# Designing an antibody Fv against UPF0122 protein E7680_05965

The target is UPF0122 protein E7680_05965 from Eubacteriales: MFEKDLKIGYLLDFYGEVLSERKRTVLDYYYNDDLSLAEIAAELGISRQAVRELISKAGEELRFLEEKLGLAERFRKTQECAGRLLELLDRNAPEGEVHQAAKELADAVR

The starting Fv, with VH and VL each numbered sequentially: VH: EVQLVQSGAEVKKPGSSVKVSCKASGYLFTYFYIHWVRQAPGQGLEWIGYIFPLVGLTKYAQKFQGRVTLTSDKSTSTAYMELSSLRSEDTAVYYCARSGPTQPEYRVWGQGTTVTVSS VL: DIQMTQSPSSLSASVGDRVTITCRASEHISNILSWYQQKPGKVPKLLIYNANRLKEGVPSRFSGSGSGTDFTLTISSLQPEDVATYYCQHFYSYPSTFGQGTRLEIK

In silico complex, binder last:
């Protein structure tokens, strides 16, 4: 069964503009508009199998970009570290925990 | 399927509170922003605020500061908007909408929740 | 806060007409602006992002232009299904305000 990898929808936000228009369109239809393979095939005027191959190739391209550039994971980690720091500050956590969280945030942005 | 499903219509009296839910599915809930927007009858769209569920970070329009609270539950992939001290002018359709971590446009919208404030 | 002013507030046009709707920001917002279409009784839908980028699946008769403070949504040949209210929205800073809307009707 062809399975939707939800990380591709996240990567599309970061790298979608680097993709060819056709690859970006098919992923937007699939991951944002939630069209079925049949619906996408009808919209593009190609076979369902061609749609599966296009989604697969576009997804691989996004994974490759992330493997080499790591921008999405770096962004995610930075946001997570910042959120943890804010949580500790909001509950007046011990200064040592706050300092460690701040250091982790500083490390994430390097 | 990627969708935002909101709770049903509410009829409230002035001075009470309302809590609208927005259940997300088909995407990584904590990695995207959820915005709240309302539309009074015959009027335009008005931004209320956002929540970033990964960290619980919120931002509110000044007009709603002090009356609105945005929350989320990561375990159920659900965002909530609570509006207190309701007035008749709060009668509107309330929408949730998703924006990406770097792409700010709203590509996914909830179906809307009608809140009517009347005695 | 950045104010978004749309004009006109409403208009009527005939099928096949070229329709132009403008949106002016009170401050520079680069190209960080979207256009939405809301048909009667429906939720808003994205048409244009980054001022001039057509959302995937939107008919090519729609186009956007502008940057800085002055933006335009154009429908090159109006169709009956284009009856809607159109909104611009900026994302340059928070709050991300909407224009007041432009109601488009067929005459």
């Amino acid at each position: 069964m062809f399975e939707k990898d939800l990380k591709i929808g996240y990567l599309l936000d970061f790298y979608g503009e680097v993709l060819s228009e056709r690859k970006r369109t098919v992923l937007d239809y699939y991951y944002n508009d939630d069209l079925s393979l049949a619906e996408i095939a009808a919209e593009l005027g190609i076979s369902r199998q061609a749609v599966r191959e296009l989604i697969s190739k576009a997804g691989e391209e996004l994974r490759f970009l992330e493997e080499k550039l790591g921008l999405a994971e770096r962004f995610r980690k930075t946001q997570e570290c910042a959120g943890r720091l804010l949580e500790l500050l909001d509950r007046n956590a011990p200064e040592g925990e706050v300092h460690q969280a701040a250091k982790e945030l500083a490390d994430a942005v390097r | 399927e990627v969708q935002l499903v909101q709770s049903g219509a509410e009829v409230k009296k002035p001075g009470s509170s309302v809590k609208v839910s927005c259940k997300a599915s088909g995407y990584l809930f904590t990695y995207f922003y959820i915005h709240w927007v309302r539309q009074a009858p015959g009027q335009g769209l008005e931004w209320i605020g956002y929540i970033f569920p990964l960290v619980g970070l919120t931002k509110y329009a000044q007009k709603f500061q002090g009356r609105v609270t945005l929350t989320s539950d990561k375990s159920t992939s659900t965002a909530y908007m609570e509006l207190s001290s309701l007035r008749s002018e709060d009668t509107a359709v309330y929408y949730c909408a998703r924006s990406g971590p770097t792409q700010p446009e709203y590509r996914v919208w909830g179906q809307g929740t009608t809140v009517t404030v009347s005695s | 806060d950045i104010q978004m002013t749309q004009s006109p507030s409403s208009l009527s046009a005939s099928v096949g007409d070229r329709v132009t709707i403008t949106c002016r920001a009170s401050e520079h917002i680069s190209n960080i602006l979207s256009w939405y279409q809301q048909k009667p009784g429906k939720v808003p839908k994205l048409l244009i992002y980054n001022a001039n980028r057509l959302k995937e699946g939107v008919p090519s008769r729609f186009s956007g232009s502008g940057s800085g403070t002055d933006f335009t949504l154009t429908i090159s040949s109006l169709q009956p299904e284009d009856v809607a209210t159109y909104y611009c929205q900026h994302f340059y800073s928070y709050p991300s305000t909407f224009g007041q809307g432009t109601r488009l009707e067929i005459k």

Every structure and outcome here is computed, with a predicted interface score, not an experiment, deciding how each candidate ranks.

## 1. A glycine in CDR-H3

With the starting Fv as the template, what does VH G100->Y do at a position that only grazes target D13?

The candidate ranks far worse and has no reliable predicted pose. The loop probably lacks room for a ring here, or needs a backbone shape that glycine allows.

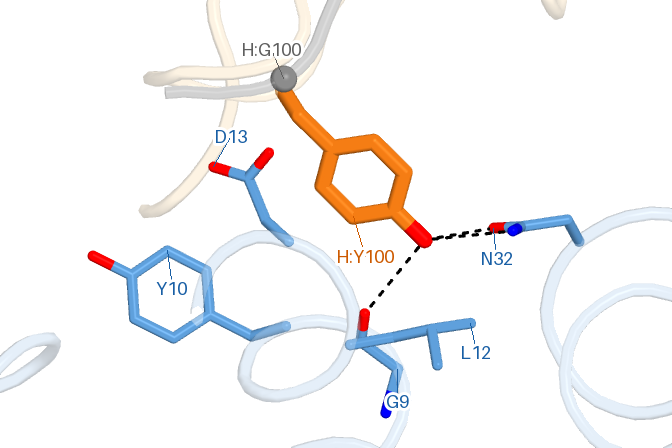
VH G100->Y, with the old residue in gray, the new in orange, and target G9, Y10, L12, D13 and N32 in blue. These views use one predicted model apiece and draw its polar contacts as dashes; only those that persist from model to model count as bonds in the text.

## 2. CDR-H1 and the VL framework

VH L28 rests against target L6 and K7, VH F32 meets target Y10, and VL Y49 hydrogen-bonds to target E17. How does VH L28->N/F32->I with VL Y49->D fare?

It is far inferior by the score and cannot be placed with confidence. Lost hydrophobic packing could be responsible, as could an acid facing target E17.

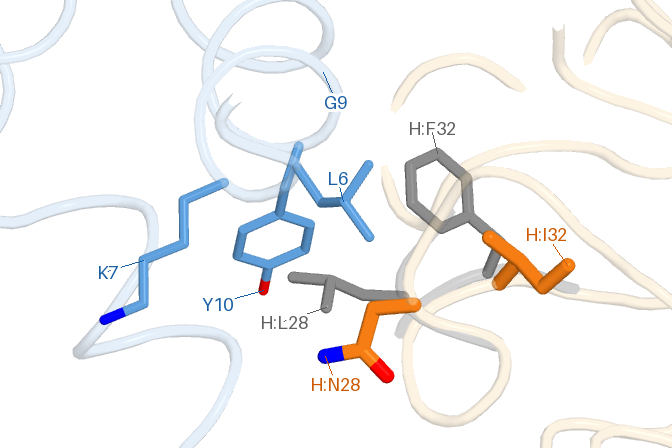
VH L28->N/F32->I, overlaid on the template's pose, near target L6, K7, G9 and Y10.

## 3. An arginine in CDR-H3

VH R107 forms a salt bridge with target D28. What follows from VH R107->H?

The change is predicted to be harmless but brings no gain, so the template stays. Histidine lies against target N32, while VL E56 gains contacts with target T25 and Y29. The bridge appears dispensable, or these shifts make up for it.

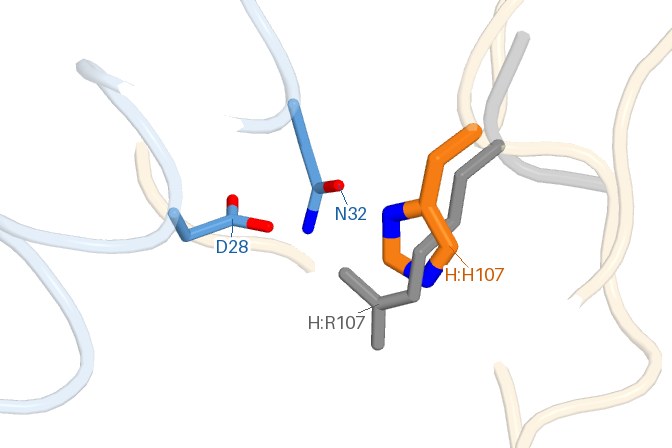
VH R107->H beside target D28 and N32.

## 4. CDR-H2 and CDR-H3

VH L54 touches target Q79, VH R98 hydrogen-bonds to target N32, and VH G100 skims target D13. Where does VH L54->F/R98->N/G100->Q rank?

It ranks far worse, with no dependable pose. Replacing the glycine is a suspect, given candidate 1, but the other two changes may contribute.

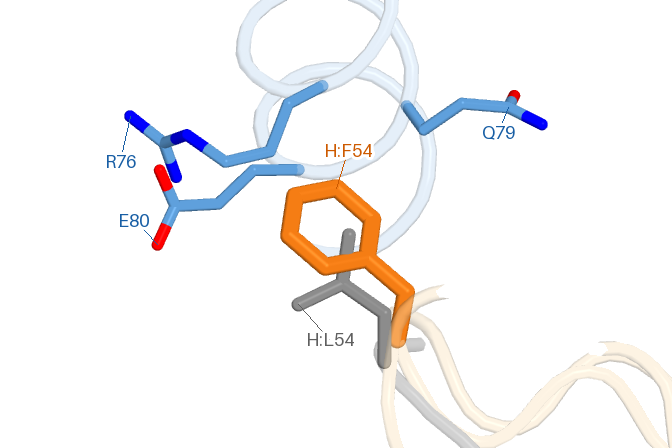
VH L54->F, overlaid on the template's pose, near target R76, Q79 and E80.

## 5. A proline in CDR-H3

VH P101 nestles among target Y10, D13, F14 and F75. How does this largely aromatic patch receive VH P101->F?

The change is predicted to weaken binding greatly, and the complex becomes uncertain. Proline's compact ring and constrained backbone probably give a fit that phenylalanine cannot reproduce, even among other aromatics.

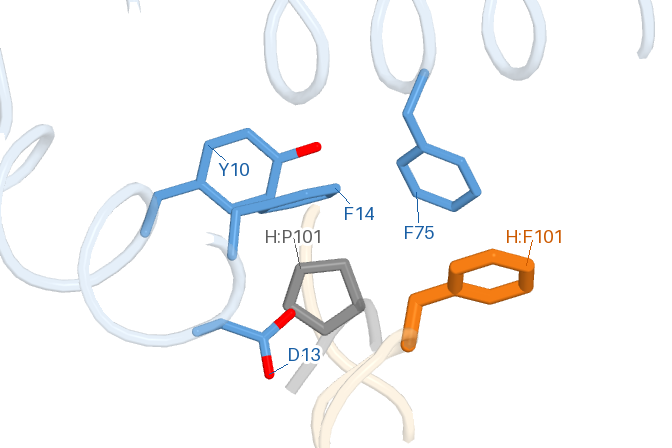
VH P101->F among target Y10, D13, F14 and F75.

## 6. All three VH loops

VH Y33 hydrogen-bonds to target Q79, while VH L57 and G100 brush target L86 and D13, respectively. What comes of VH Y33->N/L57->M/G100->R?

The set is predicted to be very harmful, and no trustworthy pose emerges. This again fits a need for glycine at VH 100, though the cause is not isolated.

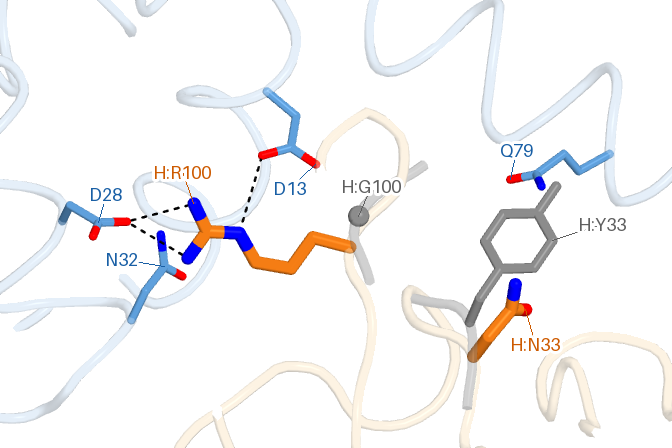
VH Y33->N/G100->R with target D13, D28, N32 and Q79.

## 7. Charges along CDR-H3

VH Q103 meets target D13 through packing and a backbone hydrogen bond, while VH S99 and E105 have no consistent target partner. What is the effect of VH S99->K/Q103->R/E105->I?

This candidate ranks far better and becomes the template. VH R103 keeps the D13 contacts and adds salt bridges to target E17 and D28, despite lying near target R24. VH K99 and I105 make no lasting contact, and VL K55 and E56 lose bridges to target D28 and R24, respectively. A more positive loop plausibly suits this acidic patch, but the credit belongs to the three changes together.

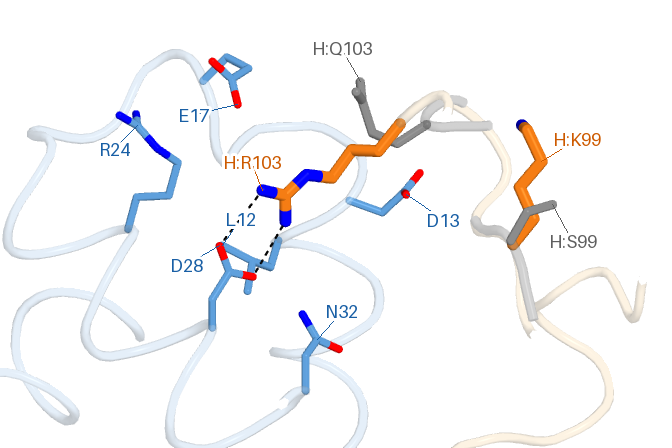
VH S99->K/Q103->R with target L12, D13, E17, R24, D28 and N32.

## 8. A threonine in CDR-H3

VH T102 hydrogen-bonds to target D13 through both side chain and backbone, and leans on target F14. What happens when VH T102->V swaps its hydroxyl for a methyl?

The change is predicted to strengthen binding and is carried forward. Valine keeps the backbone bond and packs against target D13 and F14. Beside that aromatic ring, a nonpolar surface seems worth more than the hydroxyl's bonds.

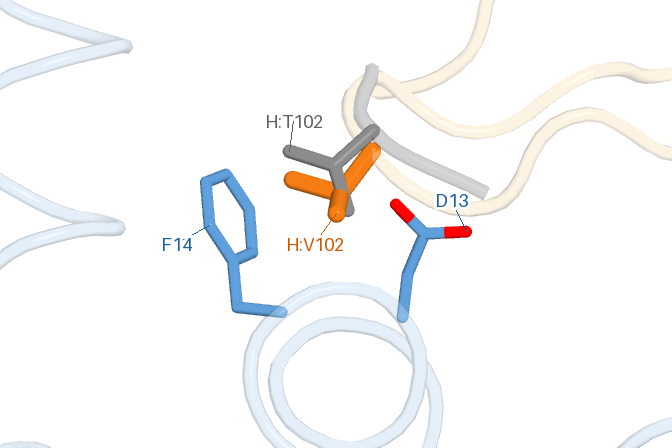
VH T102->V beside target D13 and F14.

## 9. Two VL loops and the framework

Framework residue VL Y49 lies against target E17 and hydrogen-bonds to it, while VL S30 in CDR-L1 and S93 in CDR-L3 lack steady contacts. How does VL S30->Y/Y49->W/S93->R compare?

It ranks about level with the template and is not kept. Neither loop residue engages the target, the tryptophan only grazes target E17, and VH R103 loses its bridge to that residue. These polar links to E17 appear expendable.

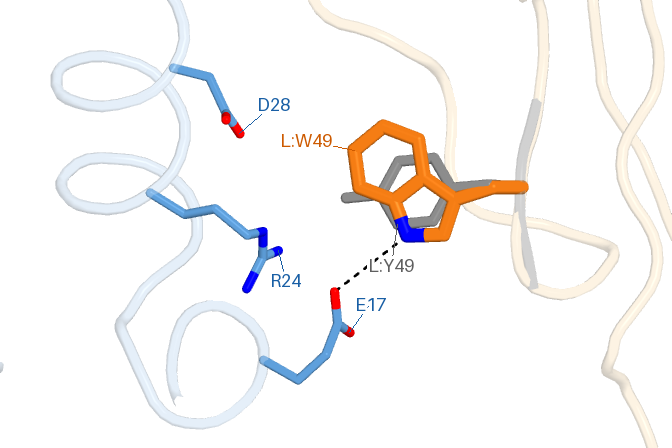
VL Y49->W near target E17, R24 and D28.

## 10. Aromatics on both chains

VH R107 contacts target D28 and N32, and VL Y49 bonds to target E17. In CDR-L2, VL E56 sits against target Y29 and the like-charged D28 and D33. What does VH R107->W with VL Y49->F/E56->Y achieve?

The result is far inferior by the score. VH W107 has no stable contact, and VL F49 scarcely reaches target E17. VL Y56 packs against target E21, T25, Y29 and L44, but VL G57 loses its backbone hydrogen bond to Y29. The combined losses probably outweigh the new packing.

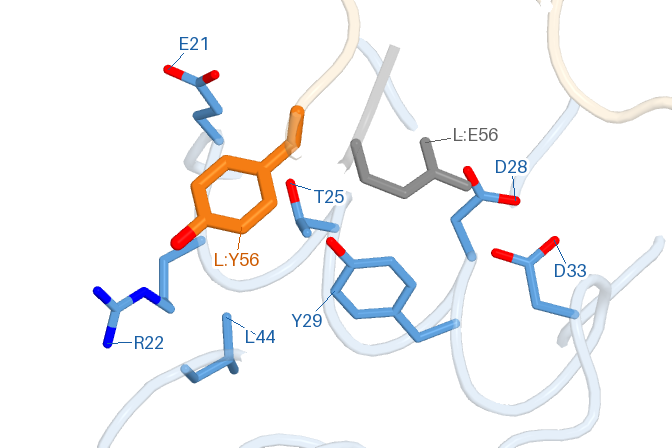
VL E56->Y with target E21, T25, D28, Y29, D33 and L44.

## 11. Hydrophobic residues in CDR-H1 and CDR-H2

In this template, VH L28 touches target L6 and K7, VH L54 touches target E80, and VH V55 touches target E80 and G83. How does VH L28->D/L54->F/V55->L turn out?

It ranks worse. VH F54 spreads over target R76, Q79 and E80, but VH D28 hardly meets target L6, VH L55 makes only glancing contacts, and VH Y33 and F52 leave target F75. Poorer hydrophobic packing is a likely cause.

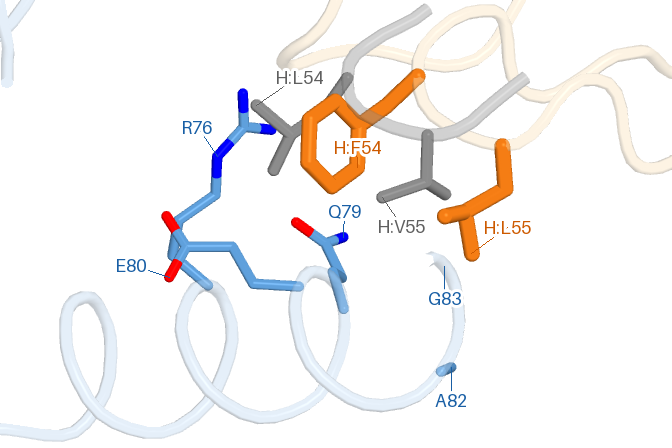
VH L54->F/V55->L with target R76, Q79, E80, A82 and G83.

## 12. CDR-L1 and the VL framework

VL S30 has no regular partner, and VL Y49 bonds to target E17. What does VL S30->Y/Y49->W do with VL S93 left alone?

The pair is predicted to be neutral, and the template stands. VL Y30 stays unengaged, VL W49 skims target E17, and VH R103 again loses its E17 bridge. Comparison with candidate 9 suggests that VL S93->R matters little.

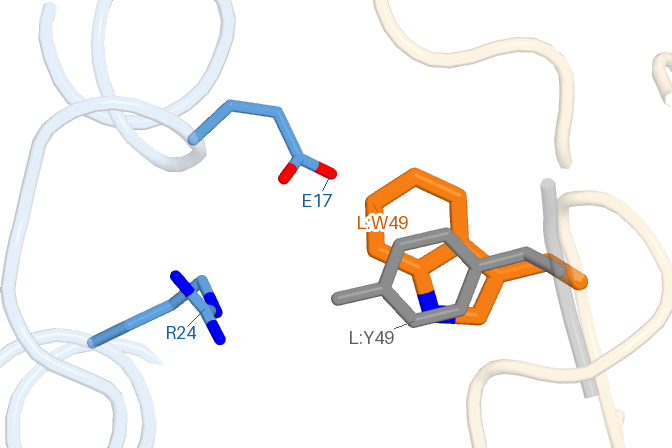
VL Y49->W beside target E17 and R24.

## 13. The start of CDR-H1 and the end of CDR-H3

VH G26 and Y27 lightly touch target L6, while VH R107 bridges to target D28 and contacts N32. What results from VH G26->A/Y27->G/R107->K?

Binding is predicted to weaken sharply. Lysine bridges to target D28 and D33 and still meets N32, but VH A26 loses contact, and the bonds from VH R103 to target E17 and VL G57 to target Y29 disappear. VH G27 still grazes target L6, yet removing its ring may unsettle CDR-H1, which the contacts cannot establish.

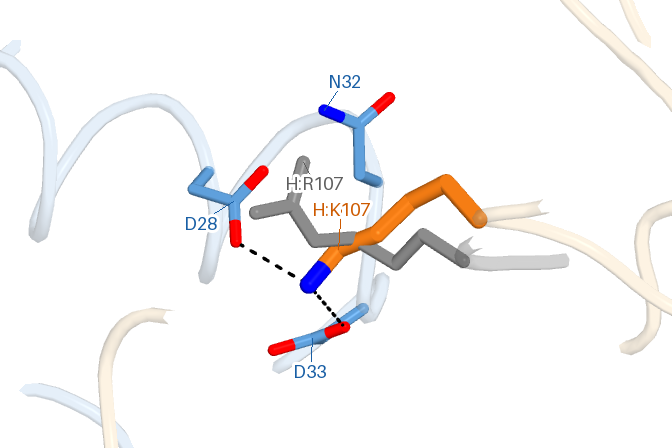
VH R107->K with target D28, N32 and D33.

## 14. A CDR-H1 threonine and a VL tyrosine

VH T30 has no persistent target contact, while VL Y49 packs and hydrogen-bonds with target E17. Where does VH T30->N with VL Y49->W land?

It is superior by the score and becomes the template. Tryptophan now rests on target E17, and VH P101 regains packing with target D13, although VH R103 loses its E17 bridge and VH L54 leaves target E80. VH N30 makes no steady contact, so the contacts do not clearly explain the gain, and neither change is tested alone.

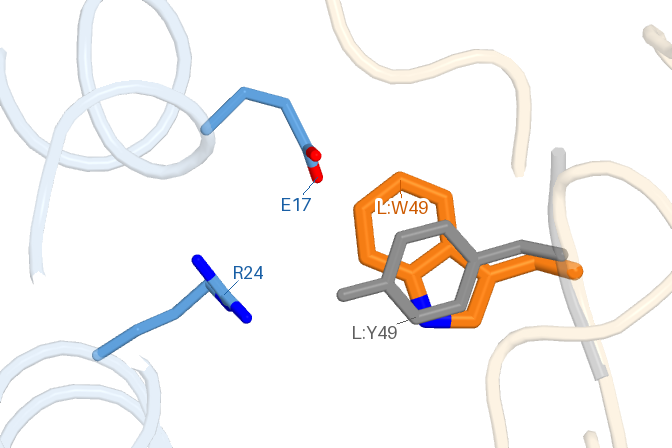
VL Y49->W with target E17 and R24.

## 15. Smaller side chains in CDR-H1 and CDR-H2

VH Y31 spans target Y10 and R76, and VH V55 now touches target Q79. What difference does VH Y31->T/V55->A make?

The pair is predicted to be harmful. Alanine still meets target Q79, but threonine keeps only target Y10. Although VH L54 picks up target R76, losing the tyrosine's reach is a plausible cost.

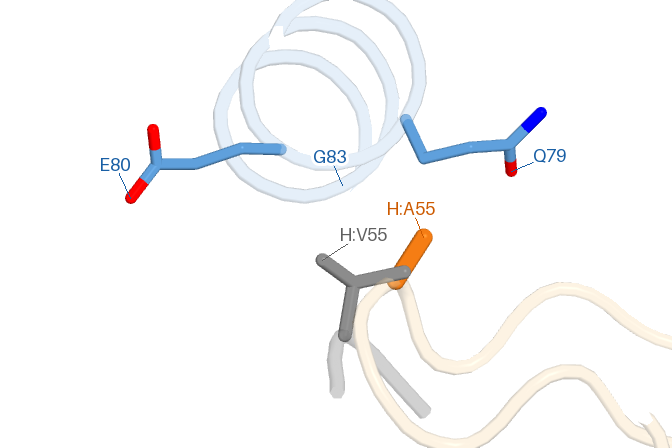
VH V55->A near target Q79, E80 and G83.

## 16. Glycines and a proline in VH

VH G26 brushes target L6, VH G100 brushes target D13, and VH P101 sits among target Y10, D13, F14 and F75. How does VH G26->M/G100->R/P101->L rank?

Far worse than the template, and without a convincing pose. Candidates 1 and 5 suggest that disturbing the glycine and proline in CDR-H3 could be enough to explain this.

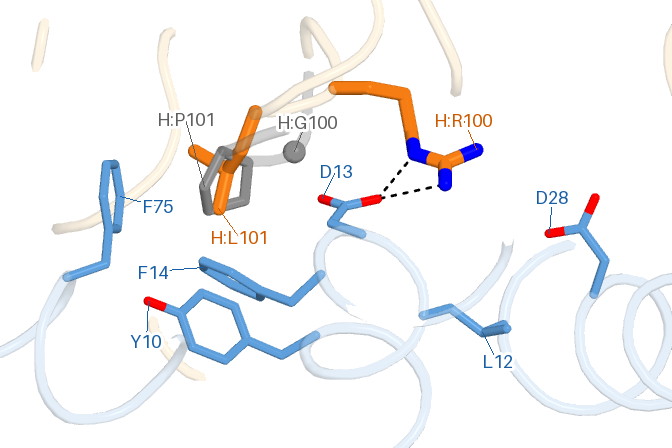
VH G100->R/P101->L with target Y10, L12, D13, F14, D28 and F75.

## 17. CDR-H1, CDR-H2 and CDR-L2

VH L28 covers target L6 and K7, VH F52 covers target F75 and Q79, and VL E56 adjoins target D28, Y29 and D33. What does VH L28->S/F52->N with VL E56->L bring?

By the score, it is far inferior. VH S28 and N52 retain only faint contacts. VL L56 meets target T25 and Y29, but the bonds from VL K55 to target D33 and VL G57 to target Y29 vanish. Any relief of charge repulsion seems too small to offset these losses.

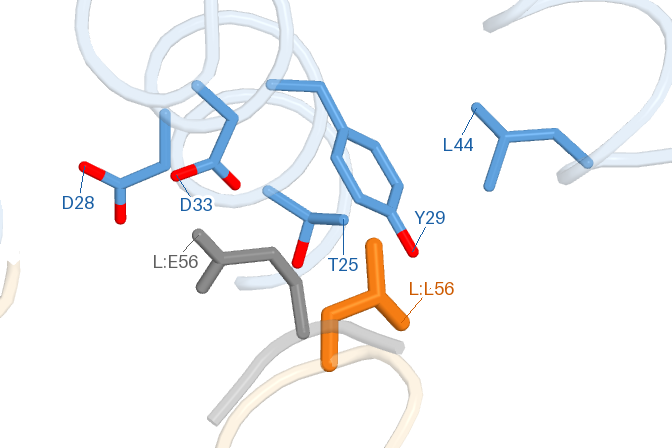
VL E56->L with target T25, D28, Y29, D33 and L44.

## The resulting Fv and what this target wants

Candidate 14 is the best overall. It carries VH T30->N/S99->K/T102->V/Q103->R/E105->I and VL Y49->W, ranks far better than the start, and has a confidently predicted interface.

Its sequence: VH: EVQLVQSGAEVKKPGSSVKVSCKASGYLFNYFYIHWVRQAPGQGLEWIGYIFPLVGLTKYAQKFQGRVTLTSDKSTSTAYMELSSLRSEDTAVYYCARKGPVRPIYRVWGQGTTVTVSS VL: DIQMTQSPSSLSASVGDRVTITCRASEHISNILSWYQQKPGKVPKLLIWNANRLKEGVPSRFSGSGSGTDFTLTISSLQPEDVATYYCQHFYSYPSTFGQGTRLEIK

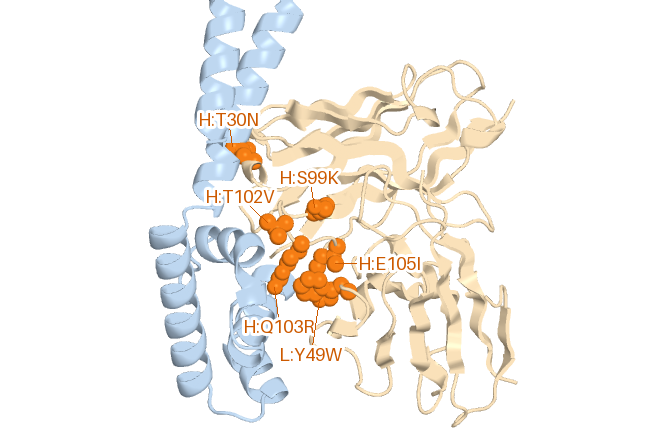
The whole final complex, with the target in pale blue, the Fv in pale orange, and side chains that differ from the start as orange spheres.

The predictions favor a CDR-H3 with glycine at VH 100, proline at VH 101 against target Y10, F14 and F75, and valine at VH 102, with the backbone of VH 102 and 103 bonding to target D13. They also favor a more positive loop, with VH R103 reaching target D28, although VH 107 tolerates histidine.

Around this center, the preferred designs keep hydrophobic or aromatic side chains: VH L28 on target L6 and K7, VH Y31 and F32 on target Y10, and VH Y33 and F52 on target F75. Tyrosine or tryptophan at VL 49 faces target E17. Polar links join VH R98 to target N32, VL R53 to target E17, VL K55 to target D33, and the VL G57 backbone to target Y29.

The predictions argue most clearly against bulky replacements at VH 100 and 101. They also disfavor shrinking the surrounding hydrophobic residues or making them polar, and putting a hydrophobic residue at VL 56, though that evidence comes only from combined changes.